# Side-chain edits in a minibinder against an Acetobacteraceae heme-binding protein

A phenylalanine on a helix marked one side of the site on the target, a heme-binding protein from Acetobacteraceae. Beside it lay a largely nonpolar patch of leucines and isoleucines, bordered by glutamine-bearing loops.

Target sequence: MHTLYHRIDSAMTAIEAHSERYCCCVLNEQGQEILFFRSTEILPCSEGFSRAKAVTAHAFQLDTQTLLTISQITEAIKDTRYCFLAGGLIFPSPTGKTLFIGLSSDKPDSDHKAALAAAQALTSTEILP

Starting 90-residue minibinder: SNKVLLKLIKFFQSLIKNPNSAKVYIEATEEKLDELEAEVDEETKETFDIVRGQAEIDIEQLKANGDSGLEKAKIYAKAYVNFLKLMLDQ

In silico complex, binder last:
């Protein structure tokens, strides 16, 4: 199995199909941040939102896009460690280890898809050139 | 006392695994929430009311959709379980 570090460039390329300006946070199964990477350009969005989305997906074991529809619960949580906007993702890898992704970009309607693209690139077994 | 929240967690965890019918899901949820309301105290009332309120909304959606809505209802129940766990950690 390749390490996640070998896949960062591929993940950045995959995210760029959705947005050129982003922050991406990756947590392991224990909720520990194992990767954080961002575009080189200035973003209006926050590094904090990417981290909060990942933390939220980990805490709820669900995508934040799914959590958006249960507003009685999500509106009750005032703790800023959590963010219920789309872009938080639970991703079971092909090797059995689950990743929790938080992606925040200047194109929020694409954040879920960009997170999925990043997760797929990070967990790919394809040999890179 | 945190007993009512622990009972809710166990109930929804069981409900995620079983049943295979929207009707059974709806009836069990309504009955359990009514039963547990009697055990709510001042410390647990707010958390219980949040979960009940959300579950009632989701149950109405499940009633409208029937069995085809059951998978979605179970996904929401997973969120109730994890919310309750989060509240117990505070």
């Amino acid at each position: 199995m390749h390490t996640l570090y070998h896949r960062i460039d591929s993940a950045m390329t995959a995210i760029e199909a959705h947005s050129e300006r982003y922050c991406c946070c990756v947590l392991n199964e224990q909720g520990q941040e194992i990767l954080f990477f961002r575009s080189t350009e200035i973003l209006p969005c926050s590094e904090g939102f990417s981290r909060a989305k990942a933390v939220t997906a980990h805490a709820f074991q669900l995508d934040t896009q799914t959590l958006l529809t249960i507003s009685q619960i999500t509106e009750a949580i005032k703790d800023t460690r959590y963010c219920f906007l789309a872009g938080g993702l639970i991703f079971p890898s092909p090797t059995g280890k689950t990743l929790f992704i938080g992606l925040s970009s200047d194109k929020p309607d694409s954040d879920h898809k960009a997170a999925l693209a990043a997760a797929q690139a990070l967990t790919s077994t394809e040999i890179l050139p | 006392s945190n007993k009512v929240l622990l009972k809710l967690i166990k109930f929804f965890q069981s409900l995620i695994k079983n049943p295979n019918s929207a009707k059974v899901y709806i009836e069990a949820t309504e009955e359990k929430l009514d039963e547990l309301e009697a055990e709510v105290d001042e410390e647990t009332k707010e958390t219980f009311d949040i979960v009940r309120g959300q579950a009632e909304i989701d149950i109405e959606q499940l009633k409208a959709n029937g069995d085809s809505g059951l998978e979605k209802a179970k996904i929401y129940a997973k969120a109730y379980v994890n919310f309750l766990k989060l509240m117990l950690d505070q």

All structures and outcomes were computed predictions, and binding was never measured.

In the starting model, binder helix 3 lay against the target stretch from I70 to A76, while helix 4 ran from target L62 and T69 past F60 to Y82. Each variant was made from the best design so far, called the baseline, and compared with it.

## Variant 1: I75F/N82I

In binder helix 4, I75 touched target L62, while N82 lay against target F60 and hydrogen-bonded to its backbone. I75F/N82I was predicted to strongly disfavor complex formation, and the baseline was kept. No reliable pose emerged. An isoleucine side chain cannot form the amide's hydrogen bond, a plausible cost, although the bulkier F75 may also have contributed.

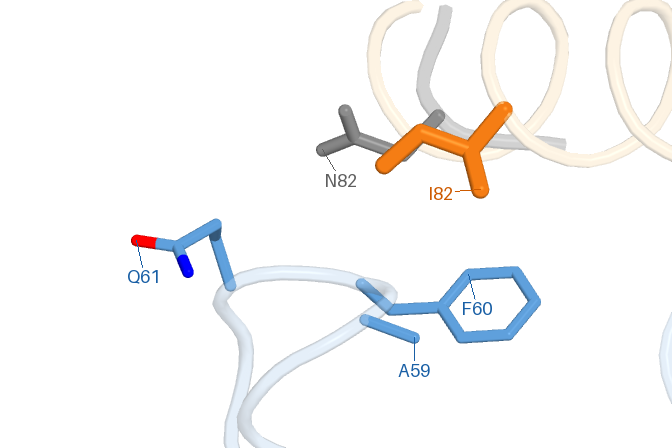
Binder edit N82I beside target A59, F60 and Q61, with the old side chain gray, the new one orange and target residues blue. These views use one predicted model apiece and draw its polar contacts as dashes; the description keeps to bonds found in a majority of the models.

## Variant 2: Q54E/L86F

Binder Q54, in helix 3, contacted target I70, Q72 and I73 and hydrogen-bonded to the backbone of S71 and Q72. Binder L86, in helix 4, touched target Y82. After Q54E/L86F, the binder showed a large loss in predicted affinity and could not be placed with confidence. Glutamate adds charge and lacks glutamine's hydrogen-bond donor, which may have suited this loop poorly, but its effect was not isolated.

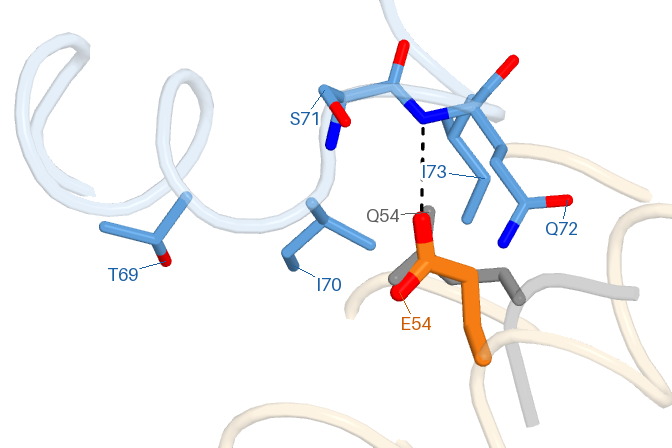
Q54E beside target residues T69 to I73.

## Variant 3: Q54W/K78I

Binder Q54 bonded to the target loop, while K78, in helix 4, bonded to the backbone of target Q61 and touched L62. The prediction for Q54W/K78I was much poorer binding. W54 still met target Q72 and I73, and I78 met L62, but neither kept its backbone bonding. Binder I50 and Y80 also lost their target contacts, though L86 gained target F60. Nonpolar contact apparently could not replace what was lost.

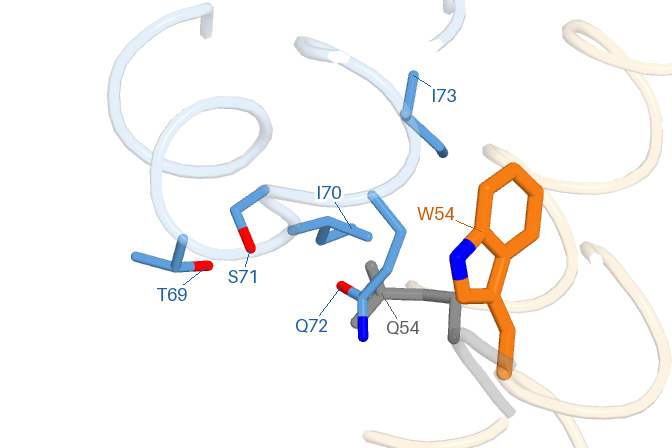
Q54W with target I70, S71, Q72 and I73.

## Variant 4: I57N/F83L

Binder I57, in helix 3, rested on target Q72, and F83, in helix 4, on target I73 and I77. Under I57N/F83L, the modelled interface became much weaker, leaving no dependable pose. Both edits removed nonpolar surface, so either could have been responsible.

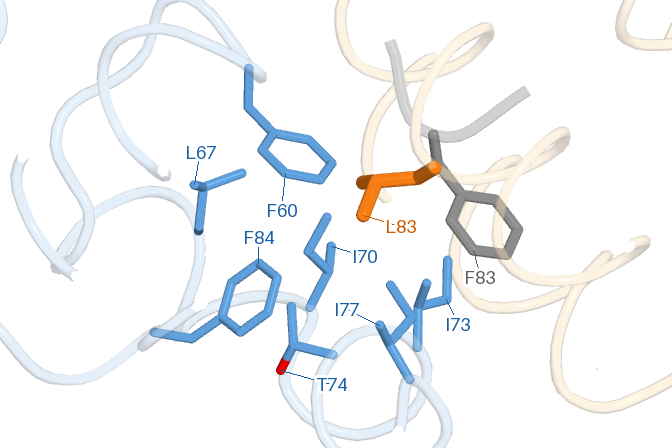
F83L among target F60, L67, I70, I73 and I77.

## Variant 5: I50V/G53K

In binder helix 3, I50 contacted target I73 and A76, while G53 only grazed target Q72. With I50V/G53K, the complex was expected to form more readily, and this variant became the baseline. V50 kept the same partners, and K53 lay against target Q72. Binder F83 gained target A76, and binder L86 gained target F60. Replacing glycine may have steadied the helix and added contact, while the smaller valine may have allowed closer seating.

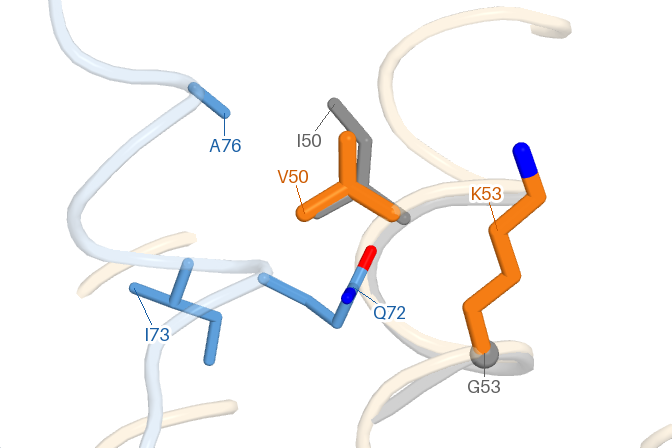
I50V/G53K beside target Q72, I73 and A76.

## Variant 6: I75Y/Y76M

Binder I75 touched target L62, and its helix 4 neighbor Y76 hydrogen-bonded to target T69 and contacted I70. The computed binding outlook for I75Y/Y76M was strongly negative. Y75 still reached target L62, while M76 met target T66 and I70 without the T69 bond. The lost bond or the bulky ring at position 75 could have been the cause.

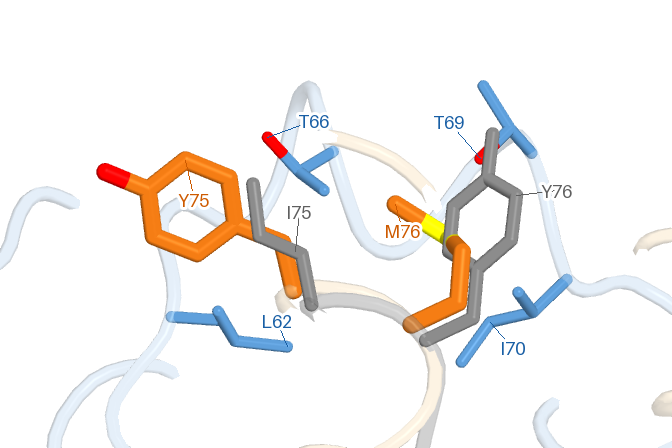
I75Y/Y76M with target L62, T66, T69 and I70.

## Variant 7: K53D/Y76L

Binder K53 lay against target Q72, and Y76 engaged target T69 and I70. K53D/Y76L was predicted to leave complex formation essentially unaffected and was not carried forward. D53 retained target Q72, and L76 retained I70. Unless the edits offset each other, neither the positive charge nor the T69 bond was essential, which cast more suspicion on the earlier I75Y.

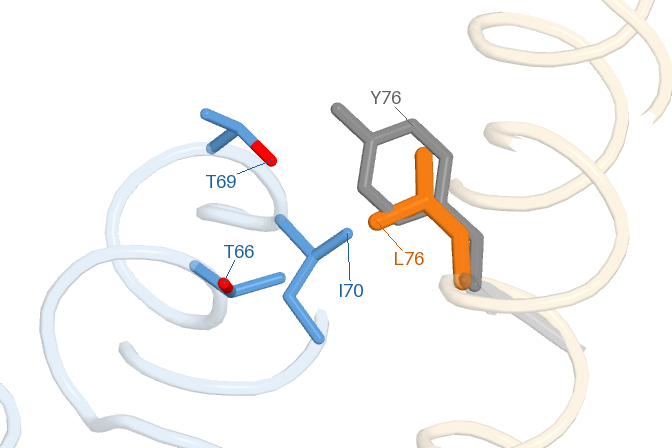
Y76L beside target T66, T69 and I70.

## Variant 8: Y76S/L86I

Binder Y76 again began against target T69 and I70, while L86 contacted target F60 and Y82. After Y76S/L86I, the binder showed a gain in predicted affinity and became the new baseline. S76 only brushed target I70, and I86 kept both partners. Binder K78 picked up packing against target L62, as did binder A79 against target I70. Removing the large ring may have let helix 4 settle closer, but the reshaped side chain at 86 could equally have helped.

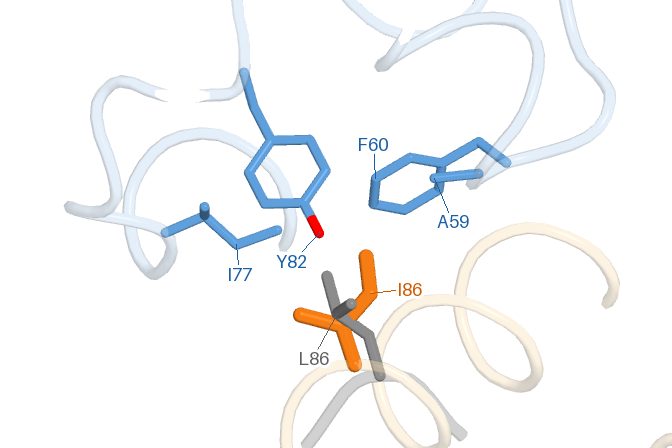
L86I among target A59, F60, I77 and Y82.

## Variant 9: A79R/Y80S

In binder helix 4, A79 sat against target I70, and Y80 against target I73. The result for A79R/Y80S was far poorer predicted binding, with no trustworthy pose. Arginine probably fitted badly against the nonpolar patch, and serine gave up an aromatic surface.

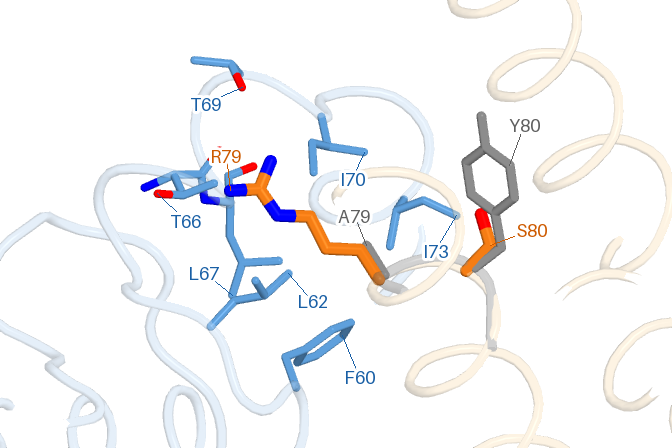
A79R/Y80S laid onto the earlier design's pose, near target F60, L67, I70 and I73.

## Variant 10: K78L/Q90K

Binder K78 contacted target Q61 and L62 and bonded to the Q61 backbone, while the terminal Q90 scarcely reached target D79. Under K78L/Q90K, the modelled interface became neither clearly stronger nor weaker, so the baseline stood. L78 kept target L62, and K90 had no lasting contact. The Q61 bond thus appeared dispensable here, with leucine still covering L62.

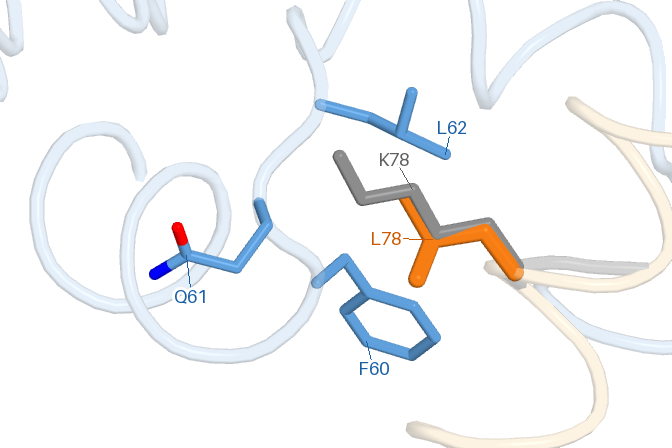
K78L beside target F60, Q61 and L62.

## Variant 11: K78Y/A79T

Binder K78 engaged target Q61 and L62, and A79 touched target I70. With K78Y/A79T, the complex was expected to form far less readily. Y78 kept both partners without the hydrogen bond, and T79 reached target F60, L67, I70 and I73. These wider contacts may have reflected crowding by a branched, polar side chain, although the tyrosine could have shared the blame.

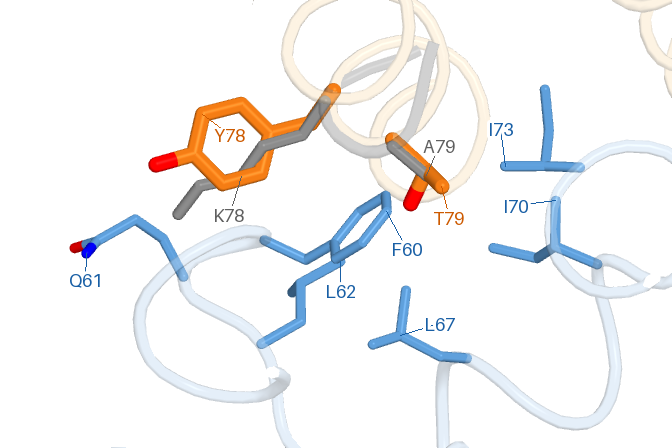
K78Y/A79T with target F60, Q61, L62, L67, I70 and I73.

## Variant 12: Q54M/I75V

Binder Q54 bonded to the backbone of target S71 and Q72, and I75 touched target L62. For Q54M/I75V, the computed binding outlook was strongly negative. V75 kept L62, and M54 touched target I70 and Q72 but lost I73 and the backbone bonds. Target Q72 gained binder V50 and lost I57, while binder A79 left target I70. As in earlier edits at 54, the missing amide was a likely cause.

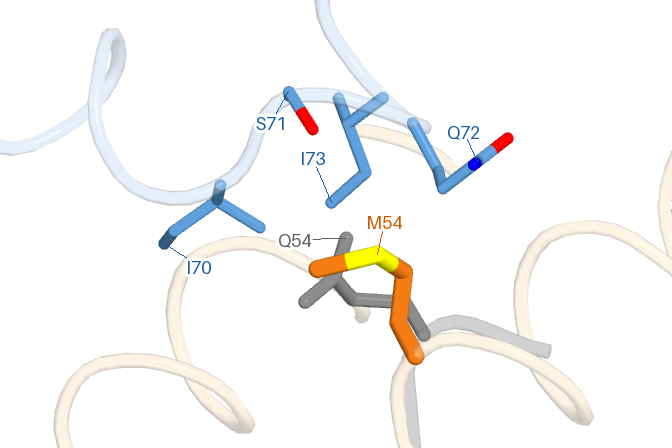
Q54M beside target I70, S71, Q72 and I73.

## Variant 13: A79L/N82Q

Binder A79 touched target I70, and N82 bonded to the backbone of target F60. A79L/N82Q was predicted to disfavor complex formation heavily. L79 contacted target F60, L67, I70 and I73. Q82 still touched F60 but bonded to the backbone of target A59 instead, and binder K78 lost target Q61 and L62. The longer side chains may have propped helix 4 away from that loop.

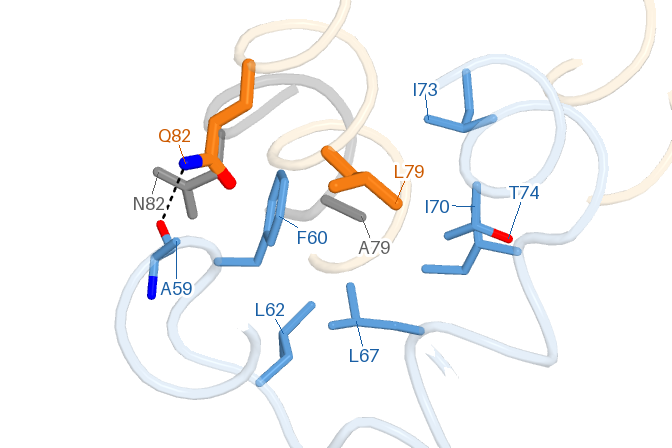
A79L/N82Q among target A59, F60, L67, I70 and I73.

## Variant 14: K78N/Y80R

Binder K78 engaged target Q61 and L62, and Y80 rested on target I73. After K78N/Y80R, predicted affinity fell far below the baseline. Neither new residue held a stable contact, and the pose shifted. Binder V50 and Q54 lost target I73, and Q54 also lost its bond to target S71. Y80 may therefore have helped organize the packing around I73, though it was never edited alone.

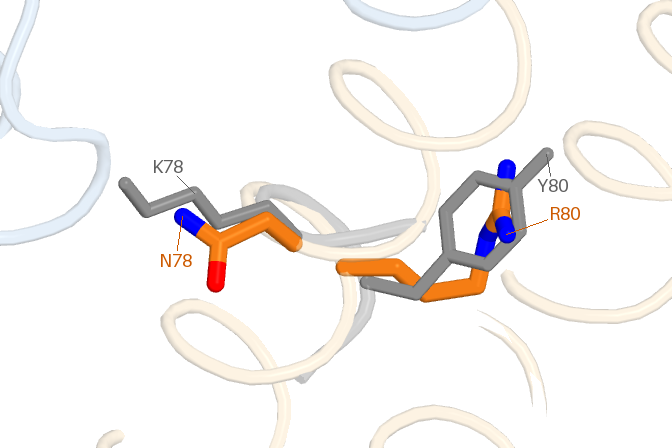
K78N/Y80R with the old binder laid onto the new pose, and no target residue close enough to be drawn.

## Variant 15: I75A/F83W

Binder I75 touched target L62, and F83 contacted target F60, I73, A76 and I77. The prediction for I75A/F83W was poorer binding, though the drop was less severe than the preceding one. A75 only skimmed target L62, T66 and I70, and W83 kept every partner but F60. Binder I86 lost target Y82, while S76 gained target I70. Alanine was perhaps too small for its position, or tryptophan too large.

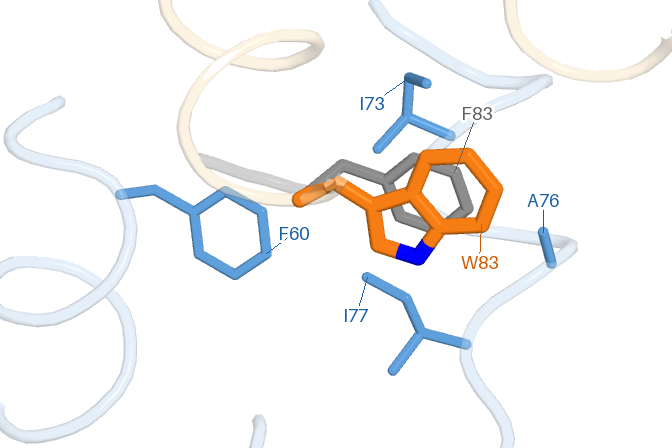
F83W among target F60, I73, A76 and I77.

## Variant 16: N82L/Q90Y

Binder N82 bonded to the backbone of target F60, and Q90 grazed target D79. Under N82L/Q90Y, the modelled interface became much weaker. L82 lay against target A59 and F60, Y90 hydrogen-bonded to target R81, and binder K78 lost target Q61 and L62. The new bond at the terminus apparently did not make up for the backbone bonds lost at F60 and Q61.

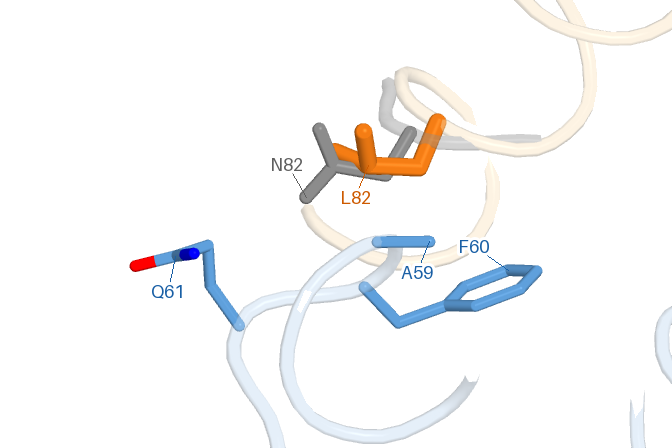
N82L beside target A59, F60 and Q61.

## Variant 17: A79W/N82T

Binder A79 sat against target I70, and N82 against target F60. With A79W/N82T, the complex was expected to form far less readily, and no reliable pose was found. Tryptophan was probably too large for the space, and threonine may have been too short to preserve the backbone bond.

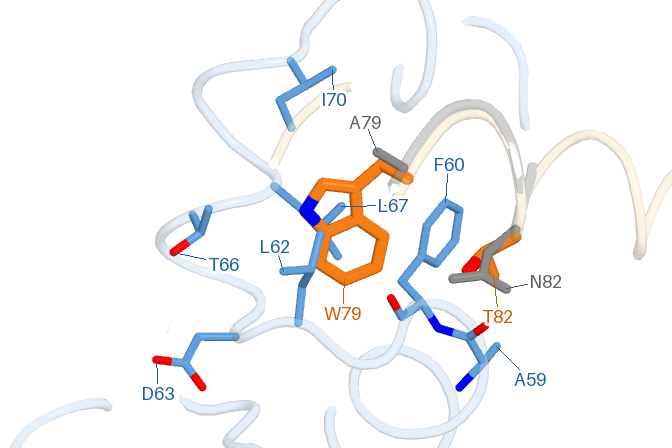
A79W/N82T laid onto the earlier design's pose, near target A59, F60, L62, T66, L67 and I70.

## Final design: I50V/G53K/Y76S/L86I

Variant 8, which also carried the edits of variant 5, was the best design overall. It was predicted to bind far better than the starting design, and its interface was modelled with confidence.

Final sequence: SNKVLLKLIKFFQSLIKNPNSAKVYIEATEEKLDELEAEVDEETKETFDVVRKQAEIDIEQLKANGDSGLEKAKISAKAYVNFLKIMLDQ

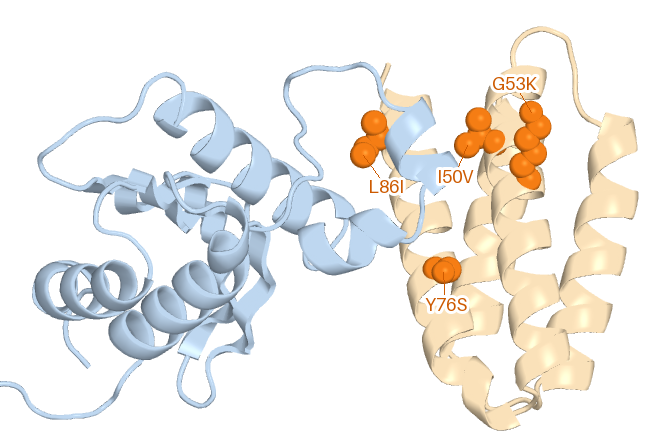
The whole final complex, with the target pale blue, the binder pale orange and the I50V/G53K/Y76S/L86I side chains as orange spheres.

## What the predictions favored

Because edits came in pairs, preferences at single positions remained inferences. The predictions favored a nonpolar core, with binder V50, Y80, F83 and I86 covering target F60, I73, A76, I77 and Y82, and binder I75 on target L62. They also favored amides that reached the target backbone: binder Q54 at S71 and Q72, and binder N82 at F60. Every variant that replaced either amide, or enlarged binder A79, fared far worse.

The edges were more forgiving. Binder position 53 accepted lysine or aspartate, 76 accepted serine or leucine, and 90 accepted lysine. Position 78 tolerated leucine, although variants with isoleucine, tyrosine or asparagine there fared badly alongside other edits. The predictions argued against aromatic rings at 75, polar non-aromatic replacements for Y80, resizing F83 and, most consistently, filling the space at 79 or giving up either amide.